Biochemist: The target is a GAF domain-containing protein from Gammaproteobacteria: MSFDITPSSTISGDSSAELATLLKQAEAVLSSETDYIANAANLSSLIFNAVEDLNWVGFYFLREDELVLGPFQGQLACTRINLGEGVCGKAFKGSESLLVNDVLNFDGHIACDAASRSEIVVPFYTQHYSGVLDVDSPEKDRFTPELLSFFEGVVSLYLQRL

The starting nanobody, numbered sequentially, is: QVQLQESGGGLVQPGGSLRLSCIASGRILYNYAFGWFRQVPGKERTFVSGIGWMSRITYYVNSVKGRFTISRDRAKNTVYLQMNSLKPEDTAVYYCAAKDLIFGDEYWGQGTQVTVSS

Co-folded model of the target and the binder:
């Protein structure tokens, strides 16, 4: 019996081995840079180009009392998000990652852009910078606990460079 | 690289309550999950409850749903298991565990004895 804190599931297209390889690639991309904007930009590009069926990947950073748009890939987005509002604001305020299988069923969803149907948000908090990584897909149920763990790993690597 | 230390075990009467704590030292990555497992002598260690470090998504084996609650406090690097309505069959050594959900590395505590007897 394997040590599995989450329910076992078969995930196609995003196997554990592929996600581990991509996380090592993210680590390599970050290895020679410490600027938080440059790294957020490269991570957004890496994720957007390597993970299928995404329509938006980007960062928001805390400025005073709101999340402000940082580097991203995808269509135009909201430039500012109030804390506690939308998936990003709720993840940040609640200090927890959120996996939303269908944003149309998410109370208080803010449609900053487009055809997003599912979403992952990973908040982060450091001595110097705080914010969220936000990842959207035009497909319902696109994200899995394994993908959530992968994006949490990306944020962990990002924080190590700050 | 993560070290885990459990506490809070002991002897309790049926129907009683205990709260287990697991303090983690070292760097806890966002993609870690924590769990409680238990082992009766001569049997394999079995899953009790789990929680994602950053996601706080919780899981429970059916025999403890409604009686046990797992939680975590990031500021204290601590995971808790609140055990209510304890039964003699809950008697076991309880282990805290952490797992890197991407690379599969596992970390285990030393265990704490919980004994439920009339």
């Amino acid at each position: 019996m394997s040590f599995d804190i989450t329910p076992s599931s078969t995930i196609s297209g995003d196997s554990s081995a592929e996600l581990a390889t991509l996380l090592k690639q993210a680590e390599a991309v970050l290895s020679s840079e410490t600027d938080y904007i440059a790294n957020a930009a490269n991570l957004s590009s890496l994720i957007f180009n390597a993970v299928e069926d995404l329509n938006w990947v980007g960062f928001y950073f805390l400025r005073e009392d709101e999340l402000v748009l940082g580097p991203f890939q995808g269509q135009l987005a909201c430039t500012r998000i109030n804390l506690g509002e939308g998936v990003c604001g709720k993840a940040f305020k609640g200090s927890e990652s959120l996996l939303v299988n269908d944003v149309l069923n998410f109370d208080g969803h803010i449609a900053c852009d487009a055809a997003s149907r599912s979403e992952i948000v990973v908040p982060f908090y450091t001595q110097h910078y705080s914010g969220v990584l936000d990842v959207d897909s035009p497909e319902k149920d696109r994200f899995t606990p394994e993908l959530l763990s992968f994006f949490e790993g990306v944020v962990s690597l990002y924080l190590q460079r700050l | 690289q993560v070290q885990l230390q459990e506490s809070g075990g002991g002897l309790v009467q049926p129907g009683g309550s205990l709260r287990l704590s697991c303090i983690a030292s070292g760097r806890i990555l966002y993609n870690y999950a924590f769990g409680w497992f238990r082992q009766v002598p001569g049997k394999e260690r079995t899953f009790v409850s789990g929680i994602g470090w950053m996601s706080r998504i919780t899981y429970y084996v059916n025999s403890v749903k409604g009686r046990f609650t797992i939680s975590r406090d990031r500021a204290k690097n601590t995971v808790y298991l609140q055990m209510n309505s304890l039964k003699p069959e809950d008697t076991a050594v309880y282990y805290c565990a952490a797992k890197d959900l991407i690379f599969g590395d596992e970390y285990w505590g030393q265990g704490t004895q919980v004994t439920v007897s009339s």

Structural biologist: Every structure and outcome here comes from computational prediction rather than experiment.

Biochemist: What does A33I+G52R+G104Q do to the binder? In CDR1, A33 touches target I5, while G52 in CDR2 and G104 in CDR3 have no consistent partners.

Structural biologist: The calculation favors it, so it becomes the reference. I33 reaches target F3 as well as I5, R52 hydrogen-bonds to target S149, and Q104 stays free. Binder R27 also engages target Q160. The longer side chains at 33 and 52 plausibly bridge gaps.

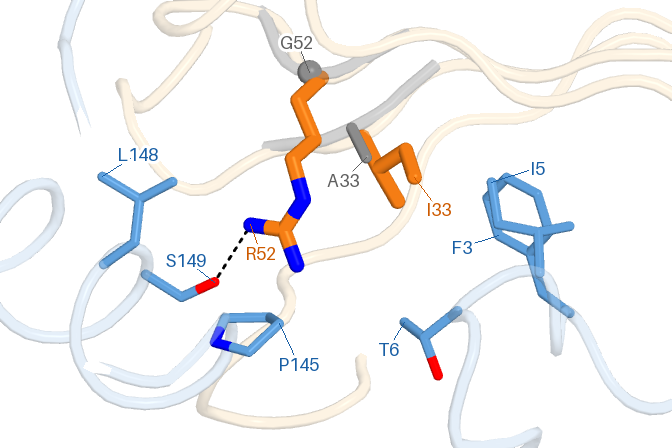
A33I+G52R near target F3, I5 and S149, with old side chains gray, new ones orange and target residues blue. Only one of the repeated predictions is pictured each time, with dashes for its possible hydrogen bonds; the text goes by what most predictions agree on, which may be fewer bonds.

Biochemist: And Y32F+R56N+K99I? Y32 in CDR1 has no regular contact, R56 in CDR2 forms a salt bridge with target E96, and K99 in CDR3 lies against target F3, hydrogen-bonding its backbone.

Structural biologist: The predicted effect is strongly negative. N56 hydrogen-bonds to E96, but I99 loses F3. Isoleucine's side chain cannot donate a hydrogen bond, which may contribute.

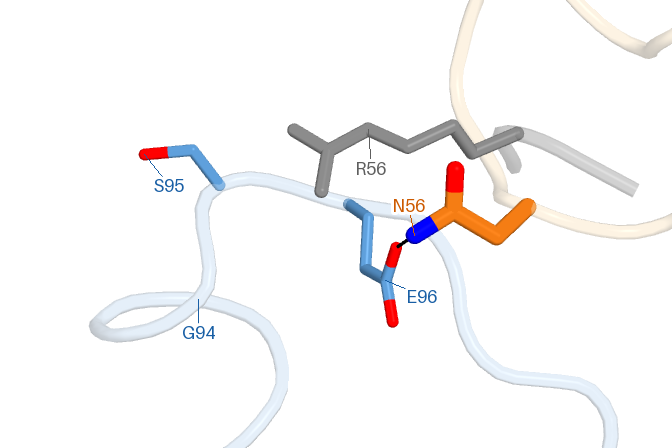
R56N beside target S95 and E96.

Biochemist: What about S55G+I102V+F103I? S55 in CDR2 touches target S97. In CDR3, I102 meets the target's helical A20, L23, S149 and F150, and F103 meets A20, L23 and K24.

Structural biologist: It is heavily disfavored by the calculation, and no reliable binding arrangement emerges. Losing the aromatic ring or loosening CDR2 with glycine could be responsible.

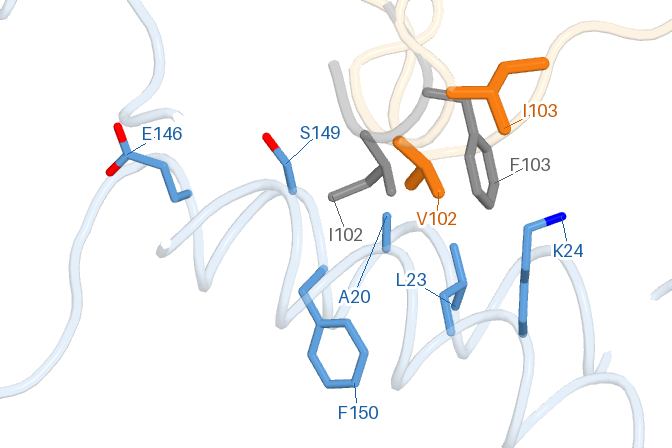
I102V+F103I laid onto the earlier pose, near target A20, L23 and K24.

Biochemist: How does Y30F+I102V fare? Besides trimming I102, it alters CDR1's Y30, which contacts target V122, F124, E152, V155 and L159 and has a backbone hydrogen bond with S156.

Structural biologist: The modelled interaction gets much weaker. The binder cannot be placed with confidence, so contacts cannot explain why such small changes cost so much.

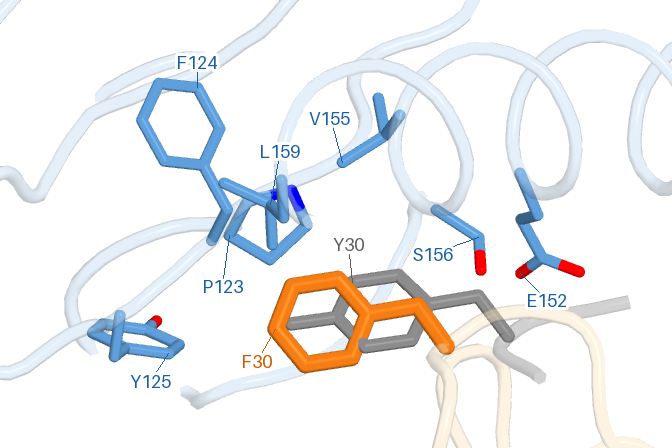
Y30F among target F124, E152 and V155.

Biochemist: Suppose the pairing is Y30F+L101P, where L101 in CDR3 rests on target S149?

Structural biologist: The calculation strongly disfavors that too, leaving the placement uncertain. Y30F is the shared suspect, although proline could itself distort CDR3.

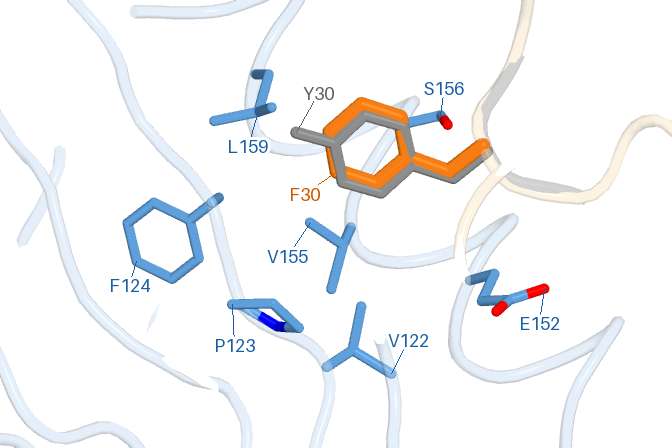
Y30F near target V122, F124 and L159.

Biochemist: And L29P+Y30F+Q104E? L29 in CDR1 touches target S156, while Q104 has no partner.

Structural biologist: Again the predicted effect is sharply negative, with no dependable complex. Suspicion of Y30F grows, but it never appears alone, and proline may strain CDR1.

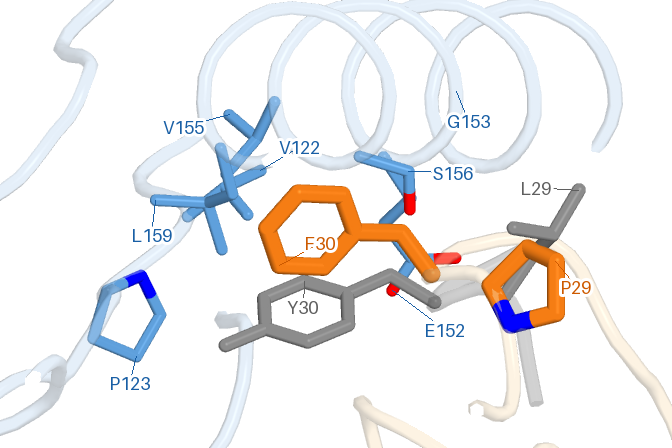
L29P+Y30F laid onto the earlier pose, near target V155, S156 and L159.

Biochemist: What happens with F34L+A98V? These CDR1 and CDR3 residues only graze target F3.

Structural biologist: The modelled interaction becomes far weaker. Neither replacement holds a target contact, binder R27 loses target Q160, and binder M54 loses target E152. Altered packing within the nanobody may shift its loops.

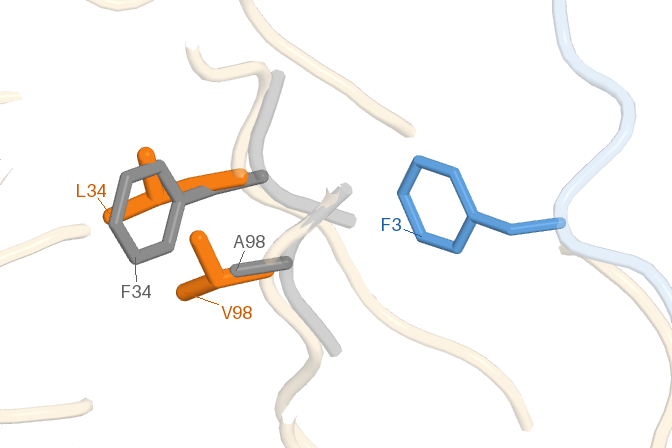
F34L+A98V beside target F3.

Biochemist: How about R56P+A97G+I102L? That involves the bridge to target E96, the contact of CDR3's A97 with target F3, and I102's helical patch.

Structural biologist: It is strongly disfavored by the calculation. P56 touches E96 without pairing charges, G97 hardly reaches F3, and L102 keeps S149 and F150 but loses A20 and L23. The losses probably add up, despite a new salt bridge from binder R52 to target E152.

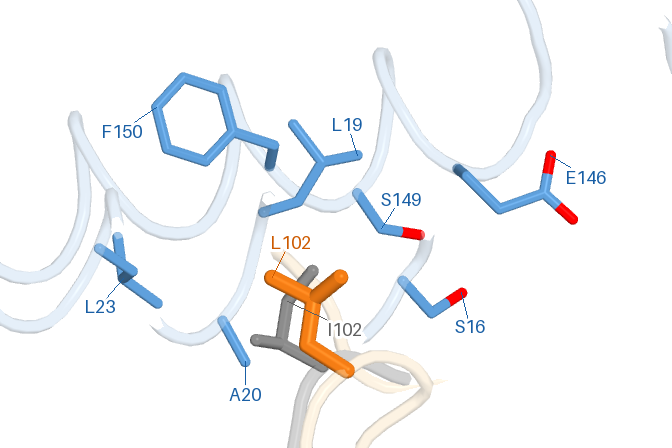
I102L among target A20, L23, S149 and F150.

Biochemist: What does Y30I+L101G do, replacing the ring against target F124 and the leucine on target S149?

Structural biologist: The predicted effect is negative. I30 touches target V122, V155 and S156 but loses F124, E152 and L159, and G101 has no stable contact. Binder I28 takes over contacts from R27 and L29, suggesting that CDR1 rearranges around the smaller residue.

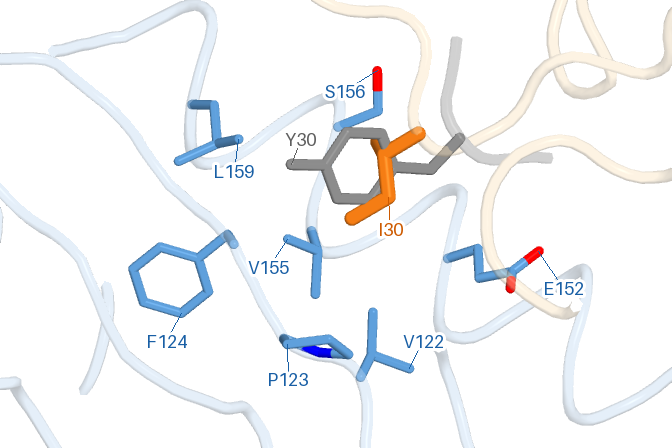
Y30I near target V122, F124 and V155.

Biochemist: And N31I+S55Q? N31 in CDR1 lies against target S149, E152 and G153, and S55 against target S97.

Structural biologist: The modelled interaction weakens greatly, and no trustworthy pose results. Either site may lack room for a bulkier side chain.

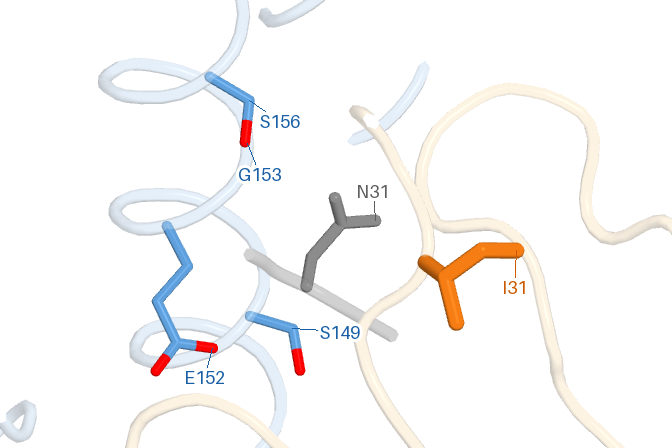
N31I laid onto the earlier pose, beside target S149, E152 and G153.

Biochemist: R52 and L101 both contact target S149. What comes of R52Y+L101W?

Structural biologist: A large negative predicted effect. Y52 touches target P145 and S149 and hydrogen-bonds to E146, while W101 meets target L19, E146 and S149. Those contacts don't explain the result, though hydrogen bonds from binder R27 to target Q160 and from binder R74 to target S95's side chain disappear.

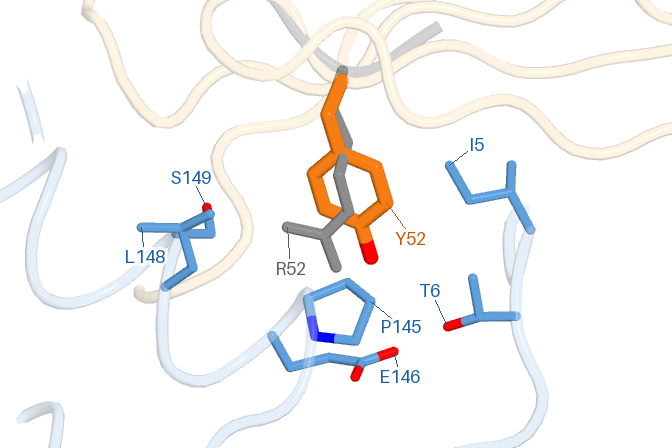
R52Y near target P145, E146 and S149.

Biochemist: What about R56N+L101G, changing the residues on target E96 and S149?

Structural biologist: The modelled interaction gets stronger, making this the reference. N56 hydrogen-bonds to E96, binder framework R72 takes over the salt bridge, and G101 just brushes S149. Shortening residue 56 may let R72 in. Both changes appear in disfavored variants above, so suspicion there shifts toward their companions, Y32F+K99I and Y30I.

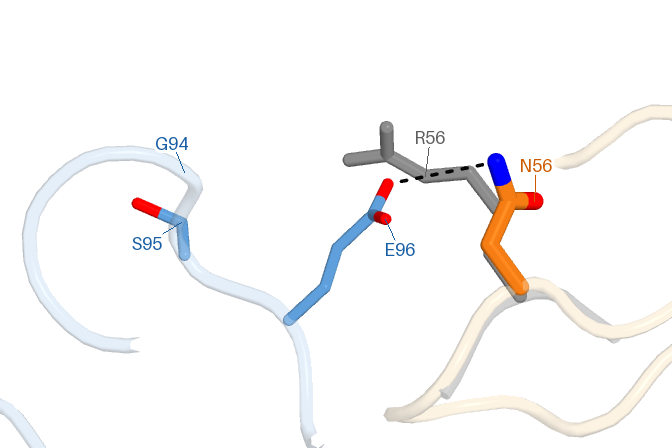
R56N with target G94, S95 and E96.

Biochemist: And I102N+F103L? I102 now touches target L19, A20, L23, S149 and F150, and F103 still covers A20, L23 and K24.

Structural biologist: The calculation disfavors it. N102 retains only L23 and S149, and L103 makes no lasting contact. This largely hydrophobic patch probably suits a nonpolar residue and a broad ring better.

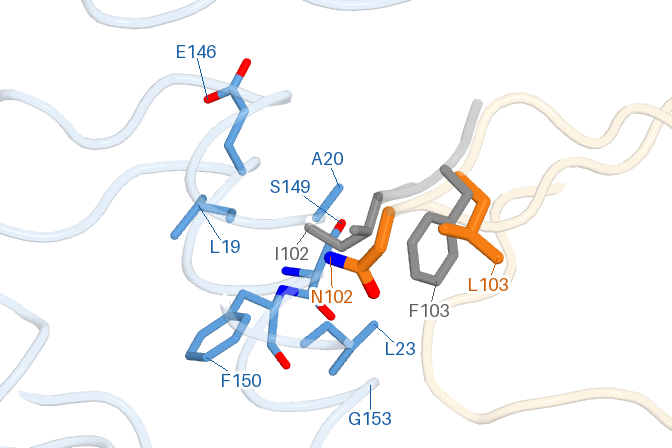
I102N+F103L near target L19, A20, L23 and F150.

Biochemist: How does Y59A+I102V compare? Y59 in CDR2 rests on target I5 and T6, and I102 on that same patch.

Structural biologist: The predicted effect is positive, and this becomes the reference. A59 scarcely reaches I5, V102 keeps A20, L23 and S149, and binder R52 gains target L148. The contacts offer no clear reason for the gain. Valine is tolerated here, which points toward its companion changes in the earlier losses.

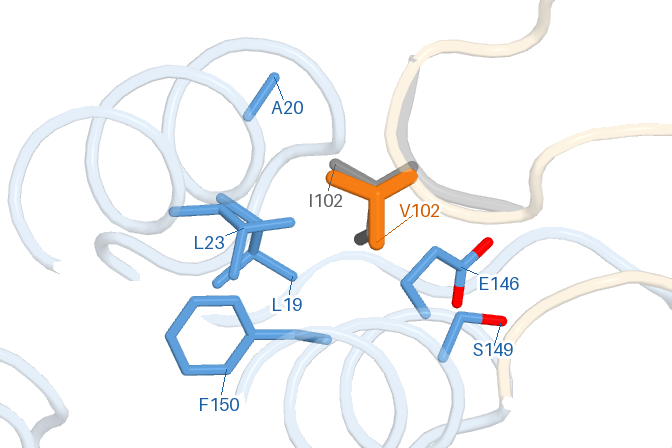
I102V among target A20, L23 and S149.

Biochemist: What of L29Q+A98Y? L29 touches target S156, and A98 skims target F3.

Structural biologist: The predicted effect is about neutral, so the reference stays. Q29 hydrogen-bonds to target S156 and Q160, while Y98 remains marginal to F3. The new bonds may merely replace bonds to water.

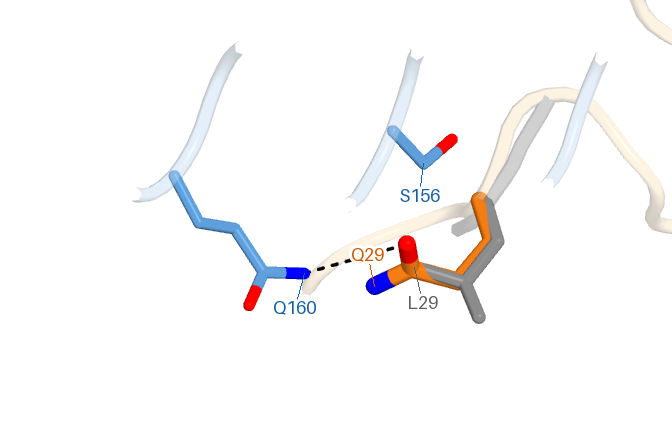
L29Q beside target S156 and Q160.

Biochemist: And S55K+A59D? S55 sits against target S97, and A59 at the edge of target I5.

Structural biologist: The calculation heavily disfavors it and finds no convincing placement. Lysine may crowd the site, or aspartate may sit poorly beside nonpolar I5. Every variant replacing S55 loses a reliable pose, though always alongside other changes.

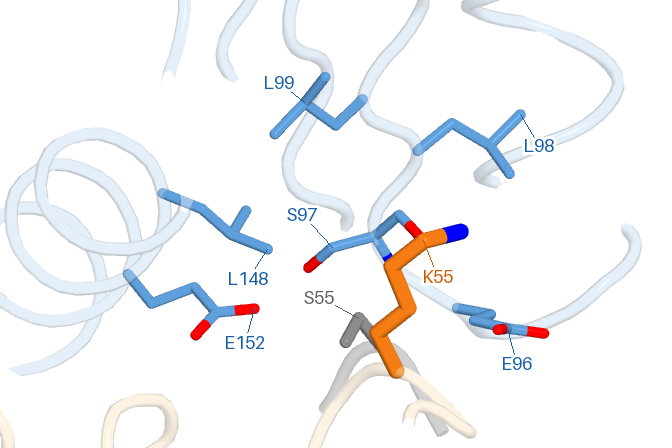
S55K near target E96, S97 and L98.

Biochemist: Which design comes out best overall?

Structural biologist: The one carrying A33I+G52R+R56N+Y59A+L101G+I102V+G104Q. Its modelled interaction is much stronger than the starting design's, and its interface is confidently predicted: QVQLQESGGGLVQPGGSLRLSCIASGRILYNYIFGWFRQVPGKERTFVSGIRWMSNITAYVNSVKGRFTISRDRAKNTVYLQMNSLKPEDTAVYYCAAKDGVFQDEYWGQGTQVTVSS

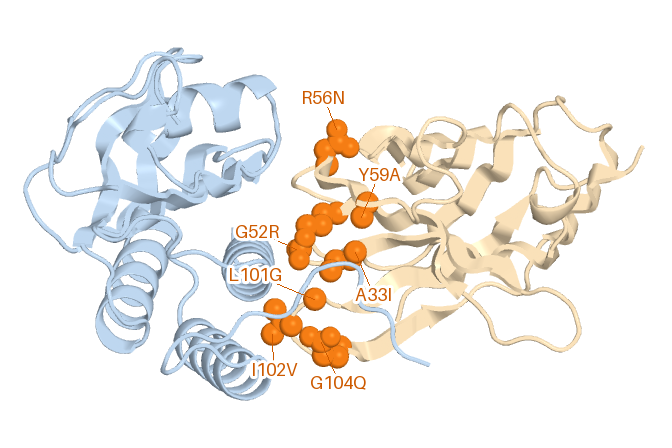
The final complex, with target pale blue, binder pale orange and side chains that differ from the start as orange spheres.

Biochemist: So what does this target want from a binder?

Structural biologist: The predictions favor nonpolar cover on its helices and adjoining strand. Binder Y30 lies against target V122, F124, V155 and L159, with compact, polar N31 next to it. Valine or isoleucine at binder 102 and aromatic F103 cover target A20 and L23.

The target's N-terminal F3 is held by binder F37, A97, K99 and E106, the last two hydrogen-bonding its backbone, while hydrophobic binder I33 and F47 meet target I5.

Elsewhere the predictions favor polar partners: binder R52 at target P145 and S149, and binder N56 and R72 at target E96. Binder M54 pairs its backbone with target S97, alongside the binder's small S55. Binder positions 59 and 101 can be small, and 29 accepts glutamine.

They disfavor variants that replace binder Y30, N31, R52, S55, K99 or F103, put leucine or asparagine at 102, introduce loop prolines, or carry F34L+A98V. Because the changes always come in combination, each single-position preference remains an inference.